Researcher: How does the starting antibody Fv sit on its target, a bacterial DUF4258 domain-containing protein?

Target sequence: MKHTHYFETDVLHRRPEIKLEWLEEAILYPDKKAVQENGRIRFWKWIDEAQKYLRVITLEDGETIHNAFFDRGFKR

Starting design: VH: EVKLLESGGGLVKPGGSLKLSCTASGITVSKNAMSWVRQIPEKRLEWVASILVSGKTNYPDSVAGRFTISRDNVRNILYLQMSSLRSEDTALYYCARFHPTNYWGQGTLVTVSS VL: DIVMTQAAFSNPVTLGTSASISCRSTKSLEIADGFNNLYWYLQKPGQSPQLLIYQGSKRASGVPNRFSSSGSGTDFTLRISRVEAEDVGVYYCAQQLKRRLTFGGGTKLEIK

Backbone model:
């Protein structure tokens, strides 16, 4: 999986509980997605192990992971 | 250029086993979600296995417990181990990658017959 | 278990005219406004399937703009304007929600 320098050096260290398989599943099998004004893409996936929605944000290519976190405010 | 080449198909009796291979070039199988899809000649397509970059596997109920997808990351080969084969498993088996873009092999024919 | 349903044959069309192929799913494929988890494939005789449309309406690379897809939720239509002889084959719709990929039964495009 591709990821930005920010994701590798900051996000992964701040949120070590996020599993790489969850990131992959959110991109491949999202429950919801949206395009931001800057072209970046948001993916949401329910994570059974965590009982929370994971938000994954990629660059405009839909592949390069930029950010990820549990989105407590997201309602399906 | 991406190429996927399936092999290992053939004739096998019901209850038998067979291992299919997919040799990949131009992509790295360990860095892509990879799938097997089968097609009964001139009929519907059916997905039968996927393996994710994480190593997690998925199967439909029709083959769960009988088929196992795996990979050799050194040799860059995707496998499908099939066991307890039935006549309805007769099909052309494709190796495929669906994301971010689609690549399909040419398929290898498996015939399950008495 | 999402079932994808297609008629086995399209209405025959004359070369240069338009064709439409329908697909229905048993559950909504919408994952965002303008995004549906719907794919269209063409399988030409003797070839492996090739992707035509992804995400409900986006054309795959190299696919002519005479191919388009419309619809949302459970009902989708692939439209082919100015049908050419090379468009002959079987058209499949597919979906990939919940880690399960399912295909429709295929619709054979007939000329004349």
């Amino acid at each position: 999986m591709k990821h930005t320098h920010y994701f590798e050096t900051d996000v992964l260290h701040r949120r070590p509980e996020i599993k790489l398989e969850w990131l992959e599943e959110a991109i491949l099998y999202p429950d919801k997605k949206a395009v931001q004004e800057n072209g970046r893409i948001r993916f949401w996936k329910w994570i059974d192990e965590a009982q929370k929605y994971l938000r994954v944000i990629t660059l405009e290519d839909g592949e390069t992971i930029h950010n990820a976190f549990f989105d407590r405010g997201f309602k399906r | 250029e991406v190429k996927l080449l399936e092999s290992g198909g053939g004739l096998v009796k019901p209850g038998g086993s067979l291992k299919l291979s997919c040799t990949a070039s131009g992509i790295t199988v360990s860095k892509n979600a990879m799938s097997w899809v089968r097609q009964i000649p001139e009929k519907r397509l059916e997905w039968v296995a996927s393996i994710l970059v994480s190593g997690k596997t998925n199967y439909p109920d029709s083959v769960a417990g009988r088929f196992t997808i795996s990979r050799d990351n050194v040799r860059n080969i995707l496998y499908l181990q099939m066991s307890s084969l039935r006549s309805e498993d007769t099909a052309l088996y494709y190796c495929a990658r669906f994301h971010p873009t689609n690549y399909w092999g040419q398929g290898t024919l498996v015939t399950v017959s008495s | 278990d999402i079932v994808m349903t297609q008629a086995a044959f399209s209405n025959p069309v004359t070369l240069g005219t338009s064709a439409s192929i329908s697909c229905r799913s048993t559950k909504s494929l919408e994952i965002a406004d303008g995004f549906n988890n719907l794919y269209w494939y063409l399988q030409k005789p003797g070839q492996s399937p090739q992707l035509l449309i992804y995400q409900g309406s986006k054309r795959a690379s190299g696919v002519p703009n005479r191919f388009s897809s419309s619809g949302s939720g459970t009902d989708f239509t692939l439209r082919i304007s100015r049908v050419e002889a090379e468009d002959v084959g079987v058209y499949y719709c597919a979906q990939q929600l919940k880690r399960r990929l399912t295909f429709g039964g295929g619709t054979k495009l007939e000329i004349k």

Modeller: All structures and effects here come from computation, not experiment. Numbering is sequential along each chain.

VH CDR-H2 meets an acidic target helix. VH Leu52 and Val53 rest against target Glu24, which forms backbone hydrogen bonds with VH Val53 and Ser54. VH Lys56 and VL Arg99 form salt bridges with target Glu25. CDR-H3 touches target Leu28 and Glu63, CDR-L3 meets target Tyr29, and CDR-L1 reaches the target strand bearing Lys33 and Val35.

Researcher: What does VH Val53Asn do?

Modeller: It is predicted to weaken binding, so the parent stays. Valine lies against target Glu24, and polar asparagine may fill that space poorly. This is tentative, since the mutant cannot be placed reliably.

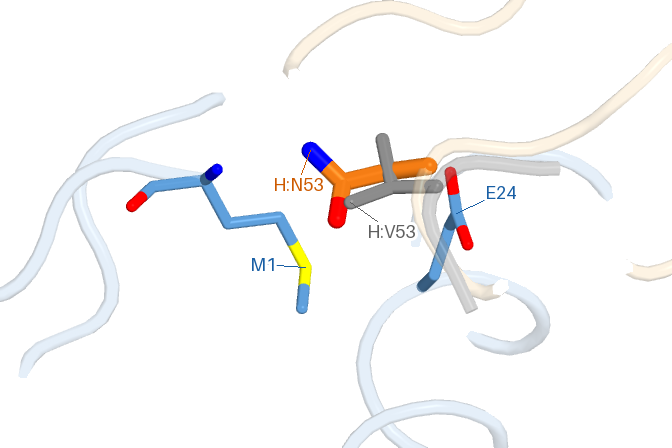
VH Val53Asn near target Met1 and Glu24, with the old side chain gray, the new one orange and target residues blue. These views use one predicted model apiece and draw its polar contacts as dashes; the text goes by what most predictions agree on, which may be fewer bonds.

Researcher: And VH Lys56Tyr + VL Phe35Leu + VL Lys98Arg?

Modeller: Predicted binding is about the same, and the changes are not kept. VH position 56 trades its salt bridge with target Glu25 for packing against Glu21. VL position 35 shifts from target Val35 to Lys33, while VL Arg98 only grazes the surface. Gains and losses may cancel.

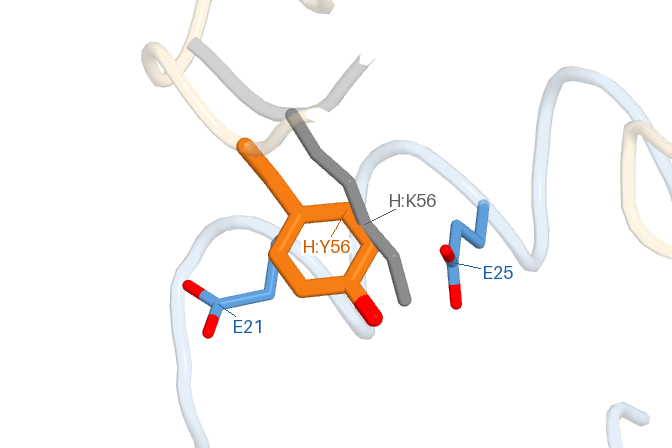
VH Lys56Tyr with target Glu21 and Glu25.

Researcher: What about VH Ala33Pro + VL Ala32Val + VL Gln96Phe + VL Arg99Lys?

Modeller: The set is predicted to be harmless but no better, so the parent stands. VL Lys99 preserves arginine's salt bridge to target Glu25 and contact with Tyr29, suggesting either cation can serve. VL positions 32 and 96 loosen their contacts, perhaps offset by new VH contacts with target Met1, Leu20 and Leu28.

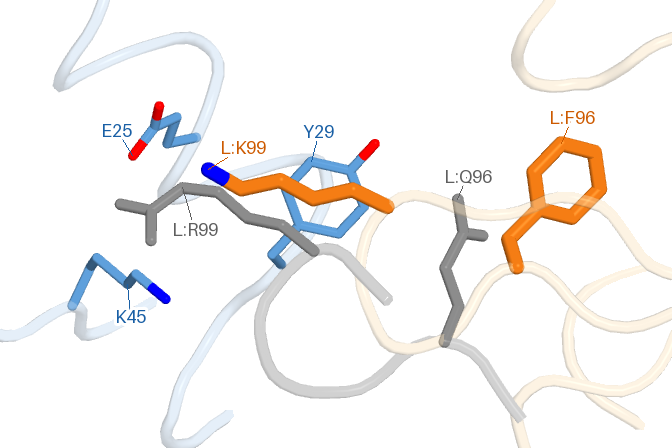
VL Arg99Lys + VL Gln96Phe with target Glu25, Tyr29 and Lys45.

Researcher: How does VH Ser54Gly fare?

Modeller: It is predicted to be harmful and is dropped. Serine touches target Glu21 and makes a backbone hydrogen bond with Glu24. Glycine may sacrifice packing and loosen the loop, although the mutant's position is too uncertain to tell.

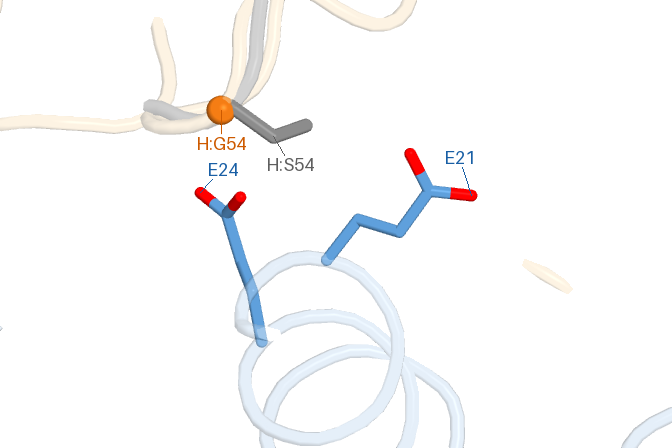
VH Ser54Gly laid onto the parent's pose, with target Glu21 and Glu24.

Researcher: What happens with VH Phe98Leu + VL Ile31Leu + VL Arg100Pro?

Modeller: This mutant is predicted to strengthen binding and becomes the parent. Where VL Ile31 only brushes the target, leucine settles against target Pro30 and Lys33 and forms a backbone-to-backbone hydrogen bond with Lys33. Branching farther from the backbone may let it approach the strand. The other two positions make no lasting contact before or after, but they could shape their loops, so the credit belongs to the set.

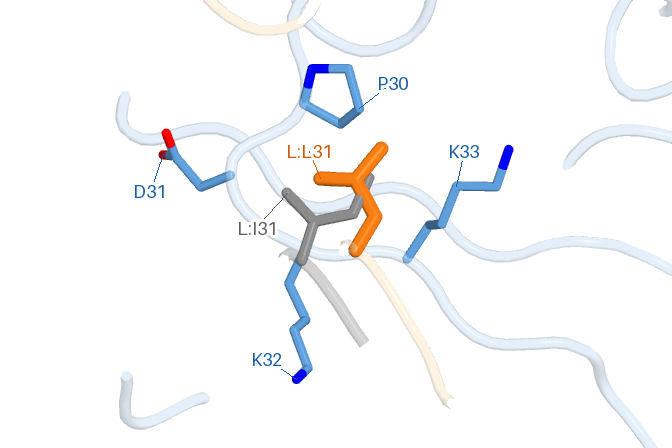
VL Ile31Leu with target Pro30, Asp31, Lys32 and Lys33.

Researcher: And VL Gln96Leu?

Modeller: It is predicted to be helpful and is carried forward. Both side chains merely skim target Leu28 and Tyr29, but neighbouring VL Leu97 now lies against target Tyr29 and Pro30. The benefit seems indirect, perhaps through repositioning CDR-L3 against those rings.

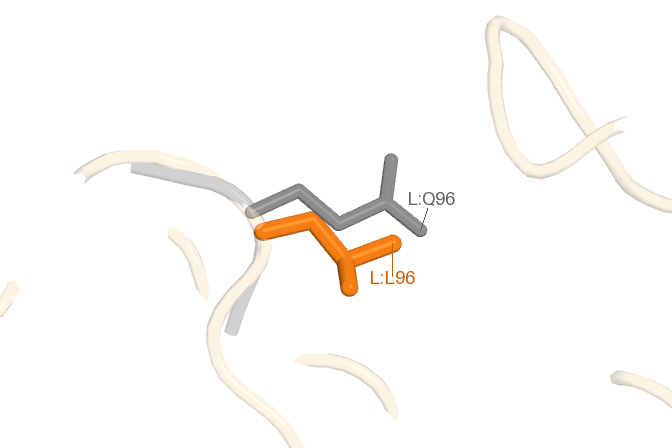
VL Gln96Leu, with no target residue close enough to draw.

Researcher: What does VH Leu52Arg do?

Modeller: It is predicted to weaken binding greatly, so leucine stays. Arginine keeps the contact with target Glu24, reaches Leu28 and forms a salt bridge with Glu25, while VH Val53 loses its packing against target Glu24. Those contacts hardly explain so large a loss. Possibly, crowding a long, charged side chain into this spot costs more than the salt bridge returns.

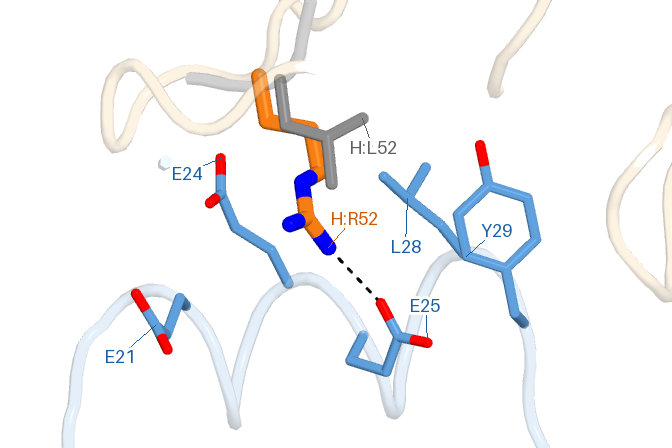
VH Leu52Arg with target Glu21, Glu24, Glu25, Leu28 and Tyr29.

Researcher: How about VH Leu52Ile + VH Lys56Arg + VL Leu97Gln?

Modeller: The combination is predicted to be harmful and is set aside. VH Ile52 still meets target Glu24 and adds Leu28, and the salt bridge from VH position 56 moves from target Glu25 to Glu21. VL Gln97 largely gives up leucine's contact with target Tyr29 and Pro30. Losing that nonpolar packing is a plausible cause, though it is not isolated.

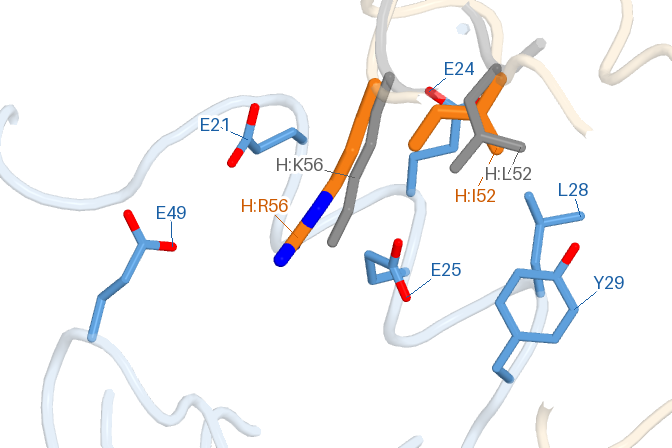
VH Leu52Ile + VH Lys56Arg with target residues including Glu21, Glu24, Glu25 and Leu28.

Researcher: What comes of VL Ala32Gly + VL Phe35Ile + VL Leu97Met?

Modeller: Together they are predicted to strengthen binding, giving a new parent. VL Gly32, like alanine, only grazes target Lys33. VL Ile35 keeps target Lys33 but loses Val35, and VL Met97 keeps target Pro30 but loses Tyr29. These contacts do not account for the gain.

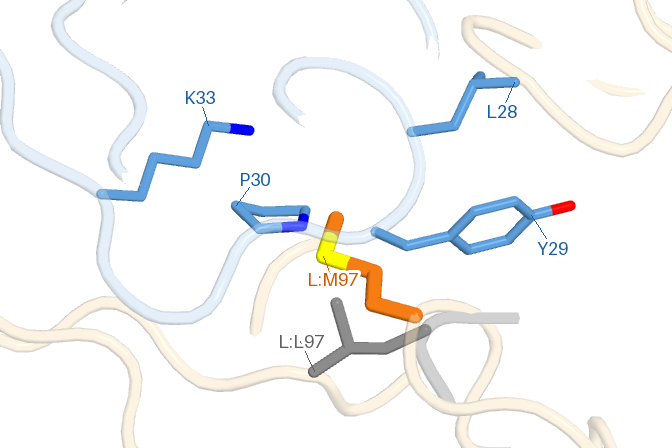
VL Leu97Met with target Leu28, Tyr29, Pro30 and Lys33.

Researcher: And VH Thr28Ser + VH Lys31Glu + VL Lys98Arg?

Modeller: The effect is predicted to be neutral, and the parent is retained. Neither VH position engages the target steadily before or after. VL position 98 loses a salt bridge with target Asp31, while VH Lys56 gains one with target Glu21, which may compensate.

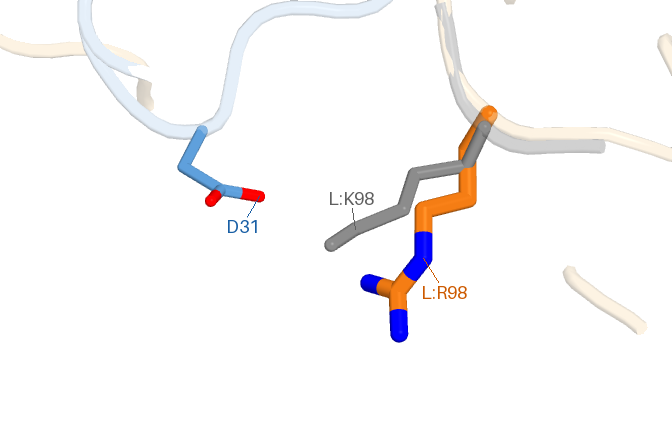
VL Lys98Arg with target Asp31.

Researcher: What about VH Leu52Val + VH Ser54Thr + VH Pro100Ile + VL Gly32Asp?

Modeller: This mutant is predicted to be very harmful and is discarded. VH Thr54 preserves the hydrogen bonding to target Glu24, but VH Val52 lacks leucine's contact with target Tyr29, and VH Ile100 loses target Glu63. VH Lys56 also loses its salt bridge to target Glu25.

VL Asp32 remains peripheral, yet target Lys33 loses both its backbone bond with VL Leu31 and its packing with VL Ile35. The damage appears spread across both chains, so no single change can be blamed.

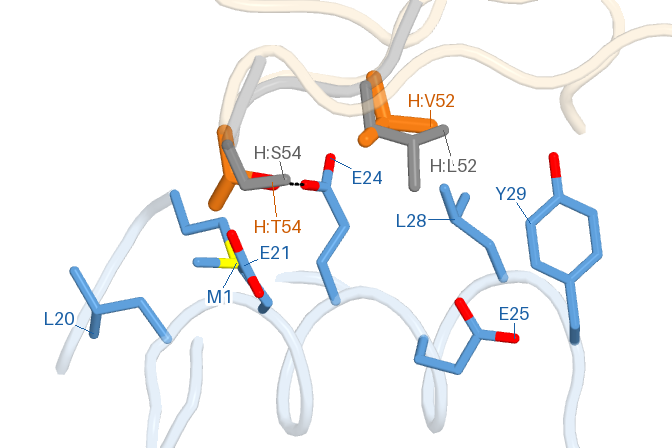
VH Leu52Val + VH Ser54Thr with target residues including Leu20, Glu21, Glu24, Leu28 and Tyr29.

Researcher: How does VH Ala33Tyr + VH Val53Arg + VH Ser54His + VL Leu96Met fare?

Modeller: It is predicted to weaken binding sharply and is not adopted. VH Tyr33 gains packing with target Leu28 and a hydrogen bond to Tyr29, and VH Arg53 adds salt bridges to target Glu24 and Glu63. VH His54 and VL Met96 match their predecessors' contacts. However, VH Leu52 loses target Tyr29, and VL Met97 loses target Pro30. The added bulk may disturb the fit more than the new polar contacts help.

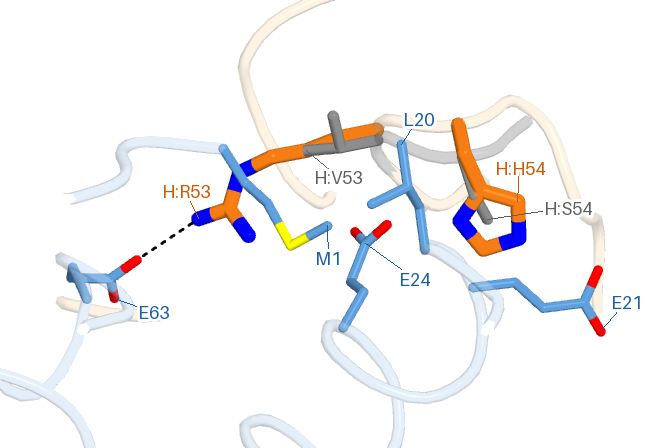
VH Val53Arg + VH Ser54His with target Met1, Leu20, Glu21, Glu24 and Glu63.

Researcher: What happens with VH Thr28Ser + VH Lys31Glu + VL Lys58Ile?

Modeller: Binding is predicted to be essentially unchanged, so the parent stays. None of these positions holds a steady target contact in either form. A hydrogen bond appears between VL Gln55 and target Lys33, without evident benefit.

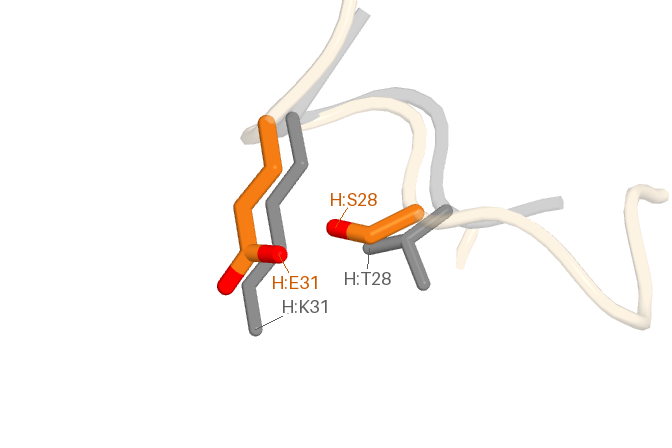
VH Lys31Glu + VH Thr28Ser, with no target residue close enough to draw.

Researcher: And VL Leu31Ala?

Modeller: That change is predicted to be harmful, and leucine is kept. Alanine still touches target Lys33 and retains the backbone bond, so no lost partner explains it. Leucine probably buries more nonpolar surface. Since the equally large isoleucine makes only glancing contact in an earlier parent, shape may matter too.

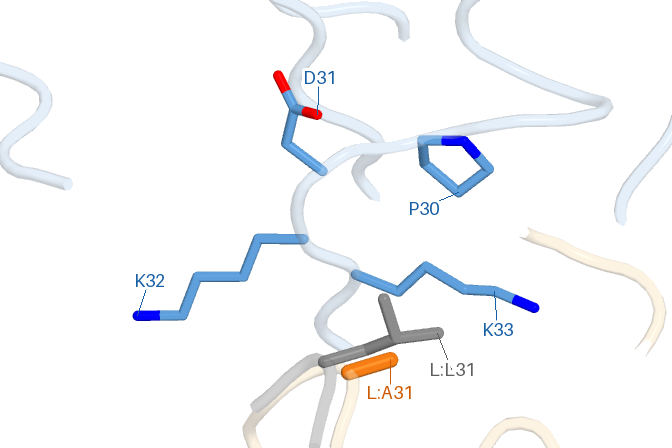
VL Leu31Ala with target Pro30, Asp31, Lys32 and Lys33.

Researcher: What about VH Thr28Ser + VH Lys31Glu + VH Pro100Gly + VL Glu30Gln?

Modeller: The set is predicted to be helpful and becomes the parent. VH Gly100 gives up most of proline's contact with target Glu63, which now forms a salt bridge with VH Arg97. VH His99 replaces VH Leu52 against target Tyr29, and VL Leu31 replaces VL Met97 against target Pro30.

Glycine may free CDR-H3 to rearrange. The other changed positions have no steady target contact, and VH Thr28Ser + VH Lys31Glu also occurs in neutral mutants, but glycine's role is not isolated.

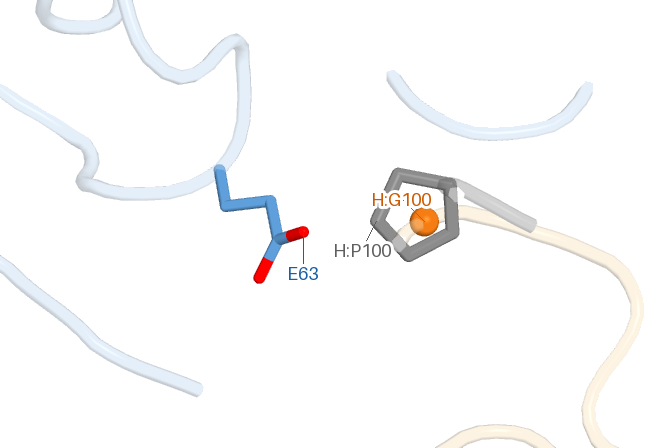
VH Pro100Gly with target Glu63.

Researcher: Which design is best overall?

Modeller: This latest parent, which is predicted to bind far more strongly than the start and has a confidently modelled interface: VH: EVKLLESGGGLVKPGGSLKLSCTASGISVSENAMSWVRQIPEKRLEWVASILVSGKTNYPDSVAGRFTISRDNVRNILYLQMSSLRSEDTALYYCARLHGTNYWGQGTLVTVSS VL: DIVMTQAAFSNPVTLGTSASISCRSTKSLQLGDGINNLYWYLQKPGQSPQLLIYQGSKRASGVPNRFSSSGSGTDFTLRISRVEAEDVGVYYCAQLMKRPLTFGGGTKLEIK

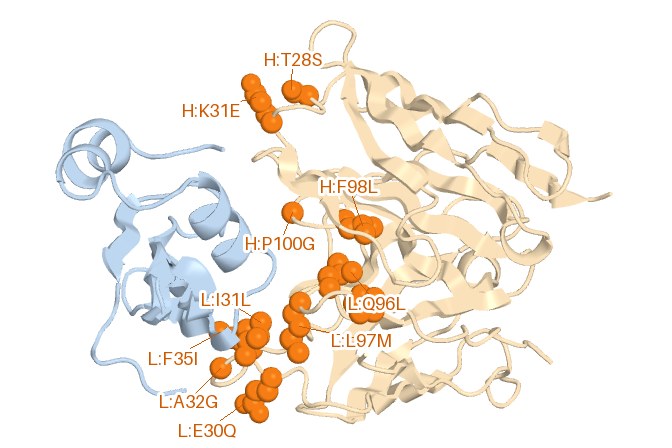
The final complex, with the target pale blue, the binder pale orange and side chains that differ from the start as orange spheres.

Researcher: What does this target want from a binder?

Modeller: The predictions favor compact packing and hydrogen bonding around target Glu24, from aliphatic VH Leu52 and Val53 and small, polar VH Ser54. Positive side chains belong around that patch: VH Lys56 at target Glu21, VL Arg99 at target Glu25 and VH Arg97 at target Glu63. VH His99 lays a ring against target Leu28 and Tyr29.

Along the target strand, they favor aliphatic VL Leu31 and Ile35, with the leucine's backbone bonded to target Lys33. Leucine at VL position 96 appears to help indirectly, and a nonpolar neighbour at 97 seems preferable.

They argue against shrinking VL Leu31 to alanine or VH Ser54 to glycine, placing asparagine at VH position 53, or enlarging VH positions 33, 53 and 54 together. Avoid arginine at VH position 52 as well: even on this acidic helix, an added salt bridge can accompany much weaker predicted binding.